The target, a phage tail assembly protein from Fretibacterium, poses a problem of mixed chemistry. The site combines helices bearing hydrophobic and charged side chains with an acidic loop near the end of the chain, so a binder must cover nonpolar surface while giving nearby charges either a partner or access to water.

Target sequence: MQIKLSHPVVSDGTELRVLNLRRPKVRDVLLAAKIGGTDEEKEIRVLANLCEVAPDVVEELDMADYKKLQDGYRSFFEEDGRA

Starting antibody Fv: VH: QVQLKESGPGLVAPSQSLSITCTVSGFSITRYAVHWVRQPPGKGLEWLGVISYDGLPVYNSALMSRVSISKDNSKSQVFLKMKSLQTDDTAMYYCARLLITPSTNPDSKDYWGQGTSVTVSS VL: QAVVTQESALTTSPGETVTLTCRSSTGASIEGYYINWVQEKPDHLFTGLIGGTSNRLPGVPARFSGSLIGDKAALTITGAQTEDEAIYFCALSRLLSMVFGGGTKLTVL

Backbone model:
Amino acid sequence: MQIKLSHPVVSDGTELRVLNLRRPKVRDVLLAAKIGGTDEEKEIRVLANLCEVAPDVVEELDMADYKKLQDGYRSFFEEDGRA
Amino acid sequence: QVQLKESGPGLVAPSQSLSITCTVSGFSITRYAVHWVRQPPGKGLEWLGVISYDGLPVYNSALMSRVSISKDNSKSQVFLKMKSLQTDDTAMYYCARLLITPSTNPDSKDYWGQGTSVTVSS
Amino acid sequence: QAVVTQESALTTSPGETVTLTCRSSTGASIEGYYINWVQEKPDHLFTGLIGGTSNRLPGVPARFSGSLIGDKAALTITGAQTEDEAIYFCALSRLLSMVFGGGTKLTVL
């Protein structure tokens, strides 16, 4: 799933305008269960893994763009919109 | 009509395991996630976990060592299993289809099962 | 584990406007949460009212509305009815968790 950023972020000197969010696997959920910290910190780590970026990239997102990642994740989980 | 119906053992001895089956009709569990929620007598609601439409389970972290959620798509059934029950696991147990994110689908609303009573007692 | 706090009880009268609130114990902004409101009536009759913070679910009376007020989620009943006497739960969800509040018992006299 392609997520277009309204507010691009810089990662390792490269400006990122798009993040590619992949479907979660069982291992992604199991890794989250093993991560200490708050629900927010676990969520950031999961989303970073699904986008294949460092956690600090997700931490630097505008909240409107972060919301797009949250909604993208839920579209793989709650309801199959693919008719 | 959309319906969810829980079926469980009613009475369980302490330290034993619990199995509850949620039988679904009127929608496909290959299209919607199903949640498990319990309510101890005279108390509030506690989320136990969810299974995604693709079969990915997520558990309440406080209970995840004891809880397992699975499903059988061909039977339209979702399963809750809990180990090492104690008297404070006495509750009404529900399966539910919950709308967490906004949707434009006119059938996108919450559906709760009737619940099944589980008592943990010697 | 996050704790979700609600008023334990509120009393109102028919025709009055009442606001129920819901917050995380961490004191953090609730902007990153998905928020649901559920009504419980006897015997264990659960009805979803609000999903996605402010979206009234199909068939829910227009007097129910969901919103954010400061660091809290709010359920407002505009023109309360005697049949609105019930227990109201909020649920705060992130991608890996869902936590219910303790519930607010609403009395309509």

Binder residues carry HC for the heavy chain or LC for the light chain, numbered sequentially along each, and residues without a prefix belong to the target. Every structure and outcome here is predicted by a model rather than measured.

## Variant 1: HC 101 and LC 32

The substitutions are T to S at HC position 101 and G to Y at LC position 32. HC T101 rests against R74 and hydrogen-bonds to E78, while the LC G32 backbone bonds to Q70. For this variant, predicted affinity holds about steady, and the starting design remains the incumbent, the best so far.

HC S101 loses the E78 bond, while LC Y32 adds packing against M63 and Y66. The loss and gain may cancel, or neither may matter much.

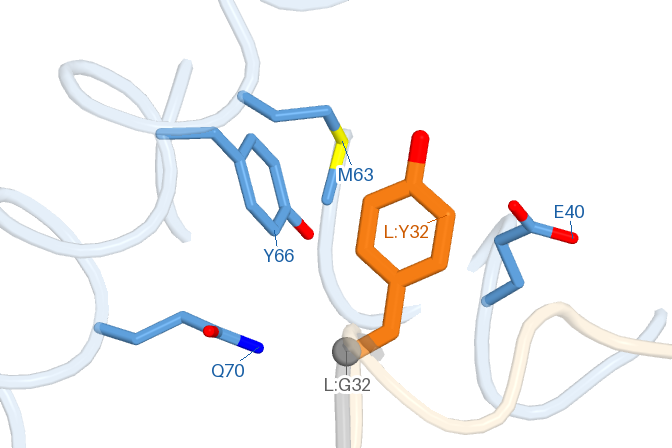
G to Y at LC position 32 with E40, M63, Y66 and Q70, showing the old residue in gray, the new in orange and the target in blue. Dashes in these pictures mark polar contacts in a single prediction; the description keeps to bonds found in a majority of the models.

## Variant 2: HC 99

The substitution is L to R at HC position 99, in CDR-H3, where leucine only grazes E78. Once arginine is in the sequence, predicted affinity is higher, and this becomes the incumbent.

HC R99 forms salt bridges with E78 and E79. A long, positive side chain probably suits this acidic loop better than a hydrocarbon does.

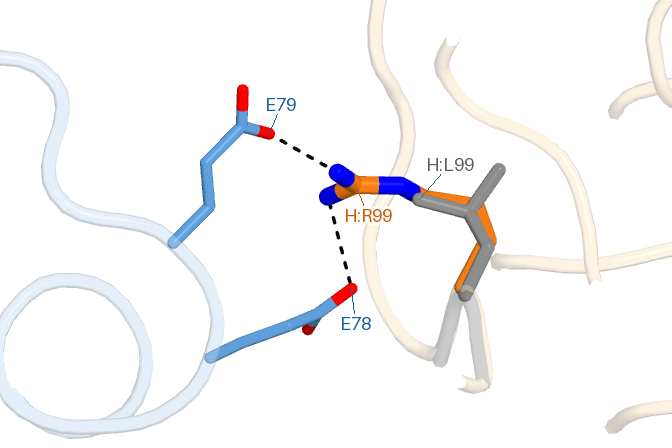
L to R at HC position 99, with E78 and E79.

## Variant 3: LC 94 and 96

CDR-L3 takes R to K at LC position 94 and L to F at LC position 96. The arginine lies against D39, E40 and E43, pairing with the last, and the leucine touches K42. Carrying both substitutions, the binder forms a weaker predicted interaction than the incumbent does.

LC K94 keeps the salt bridge, while LC F96 leaves K42 for A32, E43, V46 and Y73. The ring may crowd these helices, but neither substitution is tested alone.

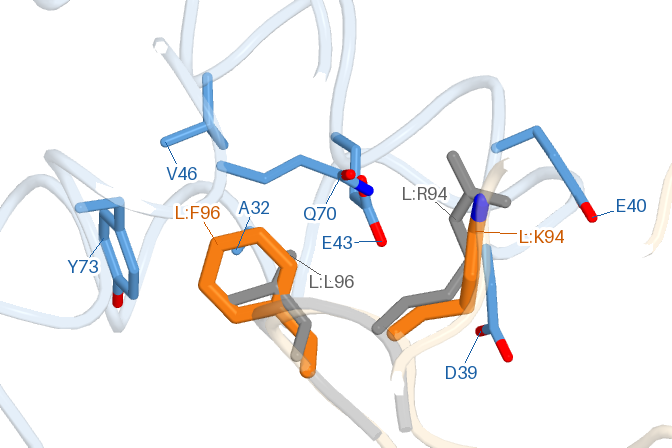
R to K at LC position 94 and L to F at LC position 96, with A32, E40, E43, V46 and Y73.

## Variant 4: HC 56

The substitution is L to F at HC position 56, in CDR-H2, where leucine sits among P24, V26, V29 and F77. With phenylalanine in place, the binder is predicted to underperform the incumbent.

The ring trades P24 for K25, and contacts elsewhere disappear, including the bond from HC Y53 to R23. The patch seems to fit leucine closely enough that extra bulk shifts the binder.

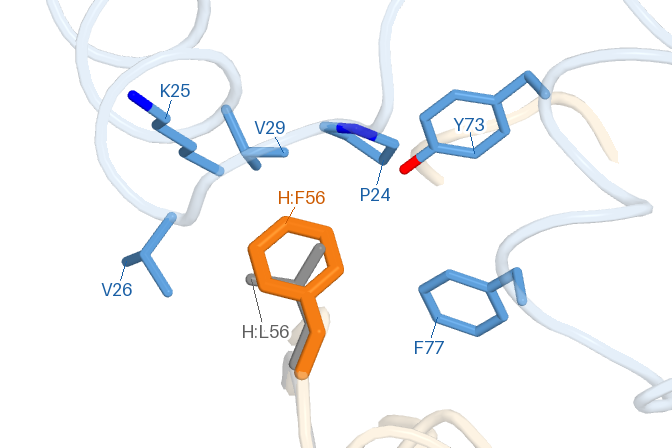
L to F at HC position 56, with P24, K25, V26, V29 and F77.

## Variant 5: HC 53 and LC 34

This variant combines Y to K at HC position 53 with Y to Q at LC position 34. HC Y53 lies along S75 through D80 and hydrogen-bonds to R23, while LC Y34 contacts K67, Q70, D71 and R74. For the pair, predicted affinity improves, and both are carried forward.

HC K53 covers less of the loop but keeps the bonds to the S75 and F77 backbones. LC Q34 makes little contact, and HC R31 exchanges its D80 bonds for contacts with E79, including a salt bridge. Added positive charge near the acidic loop is a plausible reason, though the credit cannot be divided.

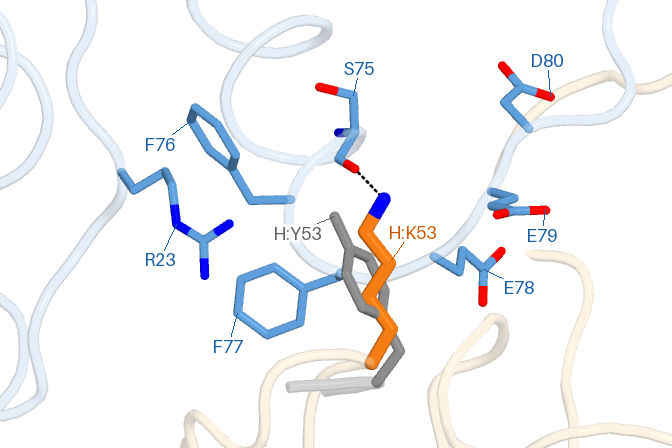
Y to K at HC position 53, with R23 and S75 through D80.

## Variant 6: HC 56 and LC 33

Here L to F at HC position 56 accompanies Y to N at LC position 33. The leucine contacts P24, V26, V29 and F77, and the tyrosine hydrogen-bonds to E40. Once both are present, affinity is expected to be lower, so the incumbent stays.

HC F56 again trades P24 for K25, and LC N33 finds no stable partner. This agrees with a poor fit for the ring and leaves the asparagine's share unclear.

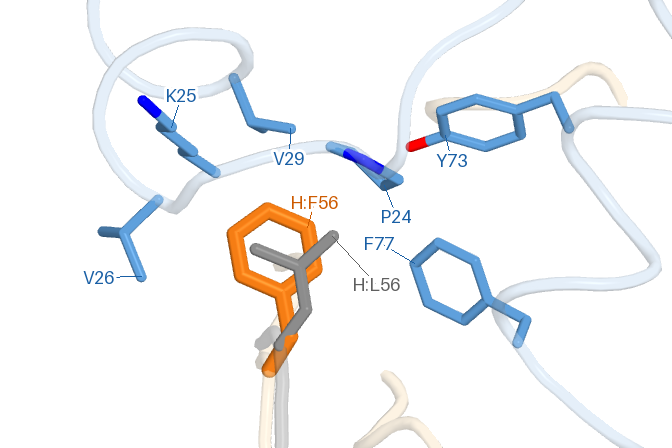
L to F at HC position 56, with P24, K25, V26, V29 and F77.

## Variant 7: HC 53 and 104

The substitutions are K to I at HC position 53 and T to N at HC position 104. HC K53 bonds to the backbone of S75 and F77, and HC T104 to that of G81 and A83. Carrying these, the binder forms a far weaker modelled interaction than the incumbent does.

HC I53 still touches F76 through E78 but loses both bonds, and HC N104 makes no lasting contact. Releasing the target's backbone in two places probably explains the large drop.

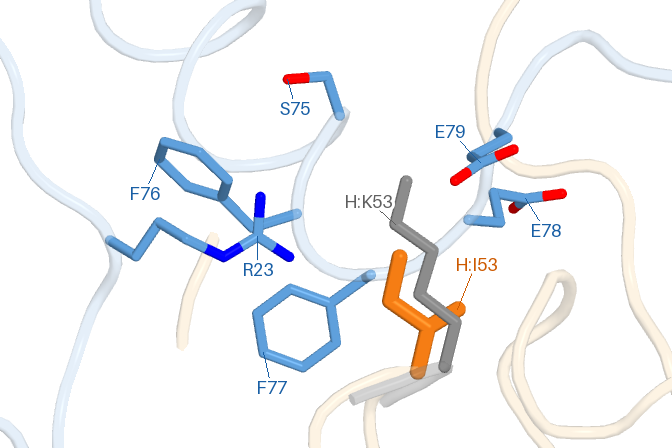
K to I at HC position 53, with R23 and S75 through E79.

## Variant 8: HC 103

The substitution is S to L at HC position 103, where serine brushes D80, G81 and R82. With leucine in place, the binder is predicted to fall short of the incumbent.

HC L103 only skims D80 and G81, and HC R99 loses its salt bridge to E78. The larger, nonpolar side chain may disturb CDR-H3 without finding anywhere to bury itself.

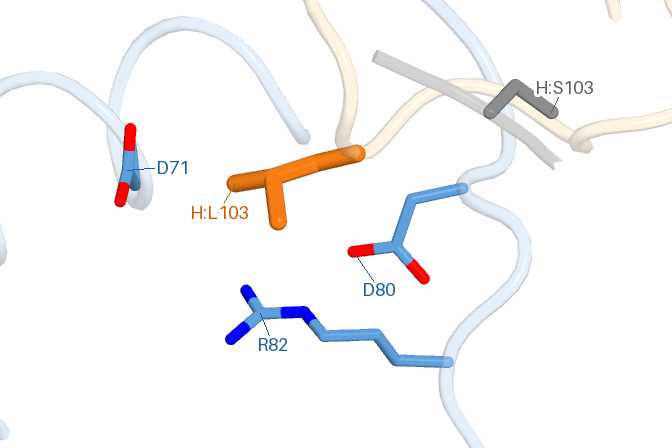
S to L at HC position 103, with D71, D80 and R82 and the old binder overlaid on the new pose.

## Variant 9: LC 34

The substitution is Q to N at LC position 34, in CDR-L1, where glutamine lightly touches K67 and R74. For this variant, computed affinity declines, and glutamine stays.

LC N34 is similarly peripheral. Some contacts appear elsewhere, while LC R94 loses its salt bridge to E40 and LC S97 its bond to D39. The local contacts do not explain the decline, which may be indirect.

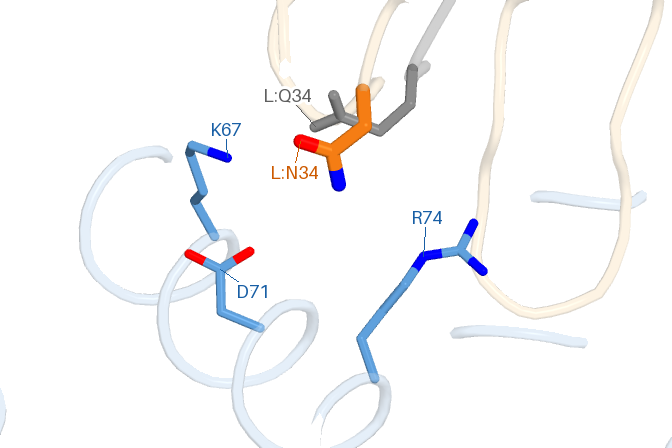
Q to N at LC position 34, with K67, D71 and R74.

## Variant 10: LC 94 and 97

CDR-L3 takes R to G at LC position 94 and S to N at LC position 97. The arginine forms salt bridges with E40 and E43, and the serine hydrogen-bonds to D39. Once both are in the sequence, predicted affinity is higher, giving a new incumbent.

The bridges vanish, and LC N97 keeps the D39 bond. New backbone hydrogen bonds link LC S93 to R74 and LC L95 to Y73, and LC Y33 bonds to D39. Glycine may let the loop settle more closely, outweighing the lost charge pairs, although asparagine could also contribute.

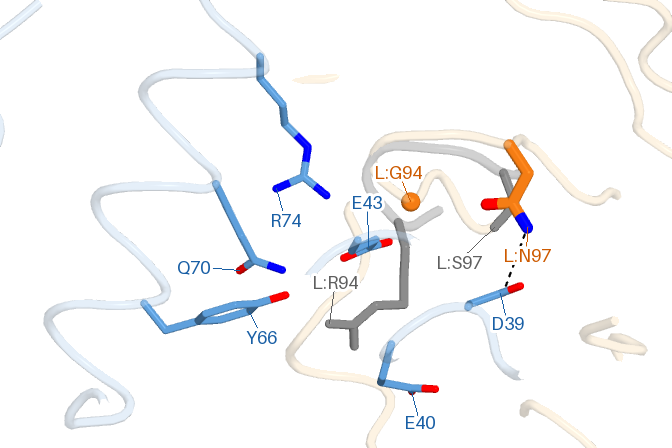
R to G at LC position 94 and S to N at LC position 97, with D39, E40, E43 and R74.

## Variant 11: LC 95

The substitution is L to V at LC position 95, where leucine nestles among E43, L47, Q70, Y73 and R74. Carrying valine, the binder forms a weaker predicted interaction than the incumbent does.

LC V95 loses L47, R74 and the backbone bond to Y73. Shorter and branched nearer the backbone, it probably cannot fill the space between these helices.

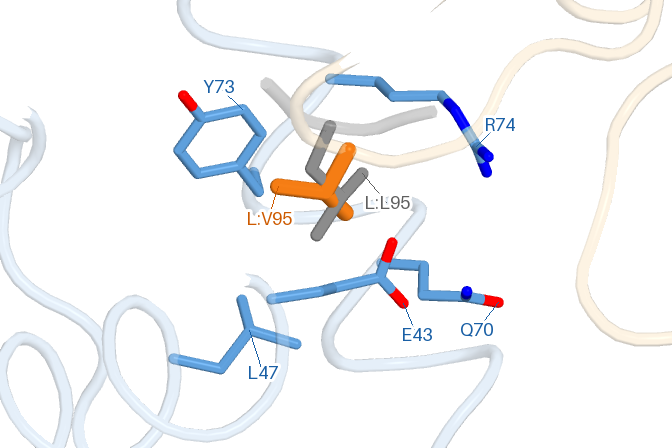
L to V at LC position 95, with E43, L47, Q70, Y73 and R74.

## Variant 12: HC 56 and LC 94

This variant pairs L to K at HC position 56 with G to H at LC position 94. The leucine occupies the patch around V26 and F77, and the glycine grazes E43 and R74. With these in place, the binder is predicted to underperform the incumbent by a wide margin.

The complex cannot be placed reliably, so contacts offer no explanation. A charge in a hydrophobic patch and added bulk in CDR-L3 are both plausible causes.

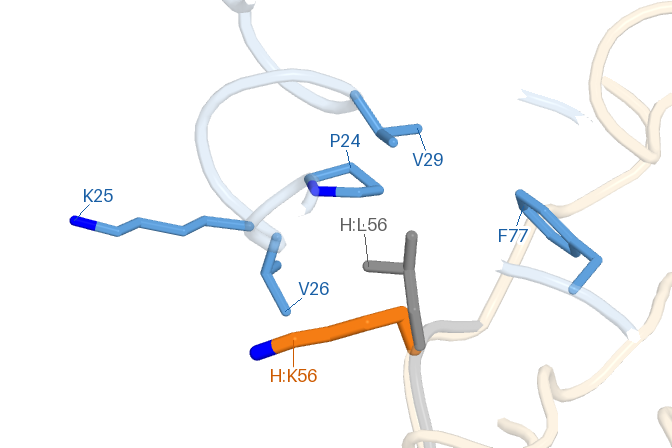
L to K at HC position 56, overlaid on the earlier design's pose, with P24, K25, V26, V29 and F77.

## Variant 13: LC 31 and 32

CDR-L1 takes E to D at LC position 31 and G to I at LC position 32. The glutamate has no regular partner, and the glycine backbone bonds to Q70 and R74. For this variant, predicted affinity improves, and it becomes the incumbent.

LC I32 keeps the Q70 bond and lies against D39 and E40, while LC S29 gains a backbone bond to E40. LC D31 only brushes K67. The added packing is a likely reason, but the two effects are not separated.

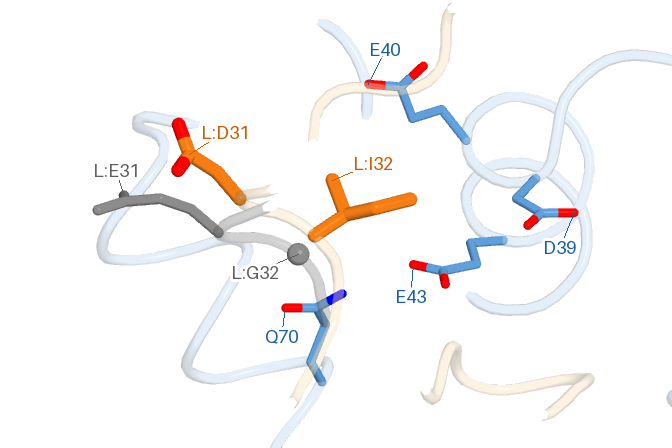
G to I at LC position 32 and E to D at LC position 31, with D39, E40, E43 and Q70.

## Variant 14: LC 34 and 94

Two starting residues return through Q to Y at LC position 34 and G to R at LC position 94. The glutamine rests on R74, and the glycine lightly touches E43 and R74. Once both are restored, affinity is expected to be lower than the incumbent's.

LC Y34 bonds to K67 and D71, and LC R94 forms salt bridges with D39 and E40. However, LC I32 loses its packing on those two acids and LC S29 its bond to E40, suggesting that the larger side chains displace a better arrangement.

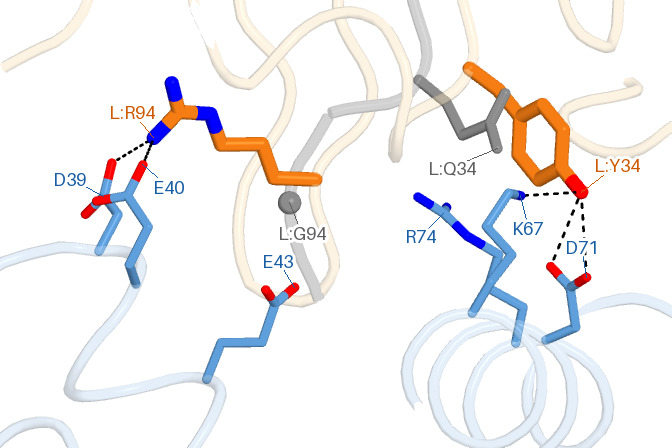
G to R at LC position 94 and Q to Y at LC position 34, with D39, E40, K67, D71 and R74.

## Variant 15: HC 52 and 99

The substitutions are S to A at HC position 52 and R to L at HC position 99. The serine touches F77, and the arginine pairs with E78. Carrying both, the binder forms a weaker computed interaction than the incumbent does.

HC A52 still touches F77, but HC L99 has no stable contact. The lost salt bridge is the likely cause, consistent with variant 2, though alanine may share the cost.

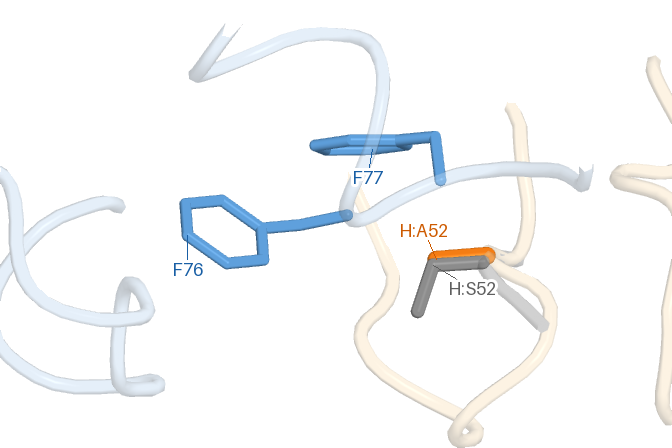
S to A at HC position 52, with F76 and F77.

## Variant 16: LC 97

The substitution is N to G at LC position 97, where asparagine hydrogen-bonds to D39. With glycine in place, the binder is predicted to underperform the incumbent.

LC G97 makes no lasting contact. Losing the D39 bond probably matters, and another glycine may also loosen the loop.

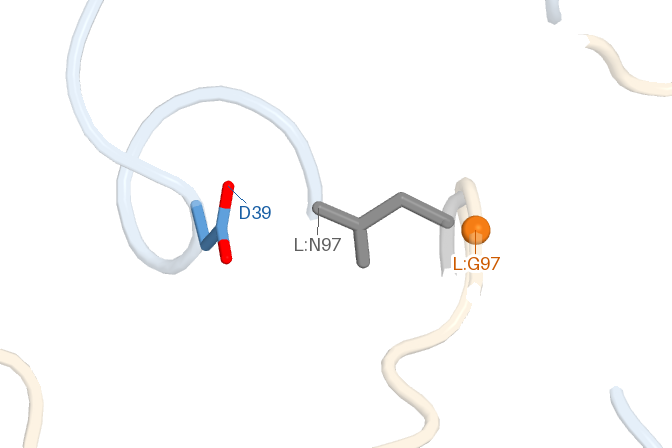
N to G at LC position 97, with D39.

## The resulting design

The best design is variant 13, predicted to bind far better than the start, with a confidently modelled interface. It carries HC K53 and HC R99, along with LC D31, LC I32, LC Q34, LC G94 and LC N97.

Final sequence: VH: QVQLKESGPGLVAPSQSLSITCTVSGFSITRYAVHWVRQPPGKGLEWLGVISKDGLPVYNSALMSRVSISKDNSKSQVFLKMKSLQTDDTAMYYCARLRITPSTNPDSKDYWGQGTSVTVSS VL: QAVVTQESALTTSPGETVTLTCRSSTGASIDIYQINWVQEKPDHLFTGLIGGTSNRLPGVPARFSGSLIGDKAALTITGAQTEDEAIYFCALSGLLNMVFGGGTKLTVL

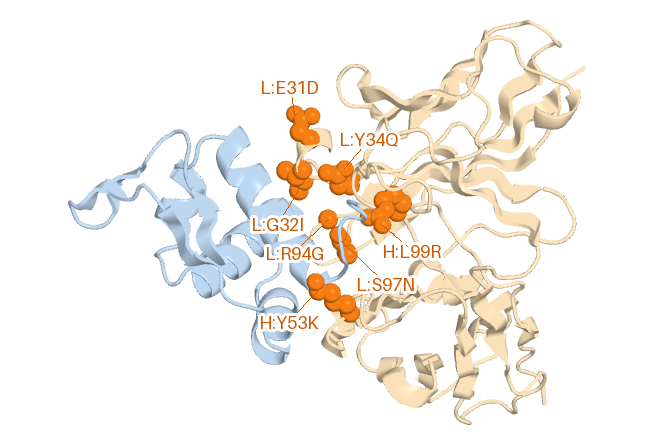
The whole final complex, with the target in pale blue, the binder in pale orange and side chains that differ from the start as orange spheres.

Along the acidic loop, the predictions favor positive charge and hydrogen bonds to the target's backbone. HC R99, paired with E78, has the most direct support, while HC K53 holds S75 and F77 and HC position 103 suits a small polar residue. The patch formed by P24, V26, V29 and F77 favors leucine at HC position 56 over an aromatic ring and probably over a charge.

Against the helices, the predictions favor the full reach of leucine at LC position 95 and a hydrogen-bond donor for D39 at LC position 97. On evidence from paired substitutions, they also favor isoleucine at LC position 32 and glycine at LC position 94, with glutamine preferred at LC position 34. They argue against giving up backbone bonds to the acidic loop, and against adding bulky light-chain residues for salt bridges or extra contacts at the expense of a close fit.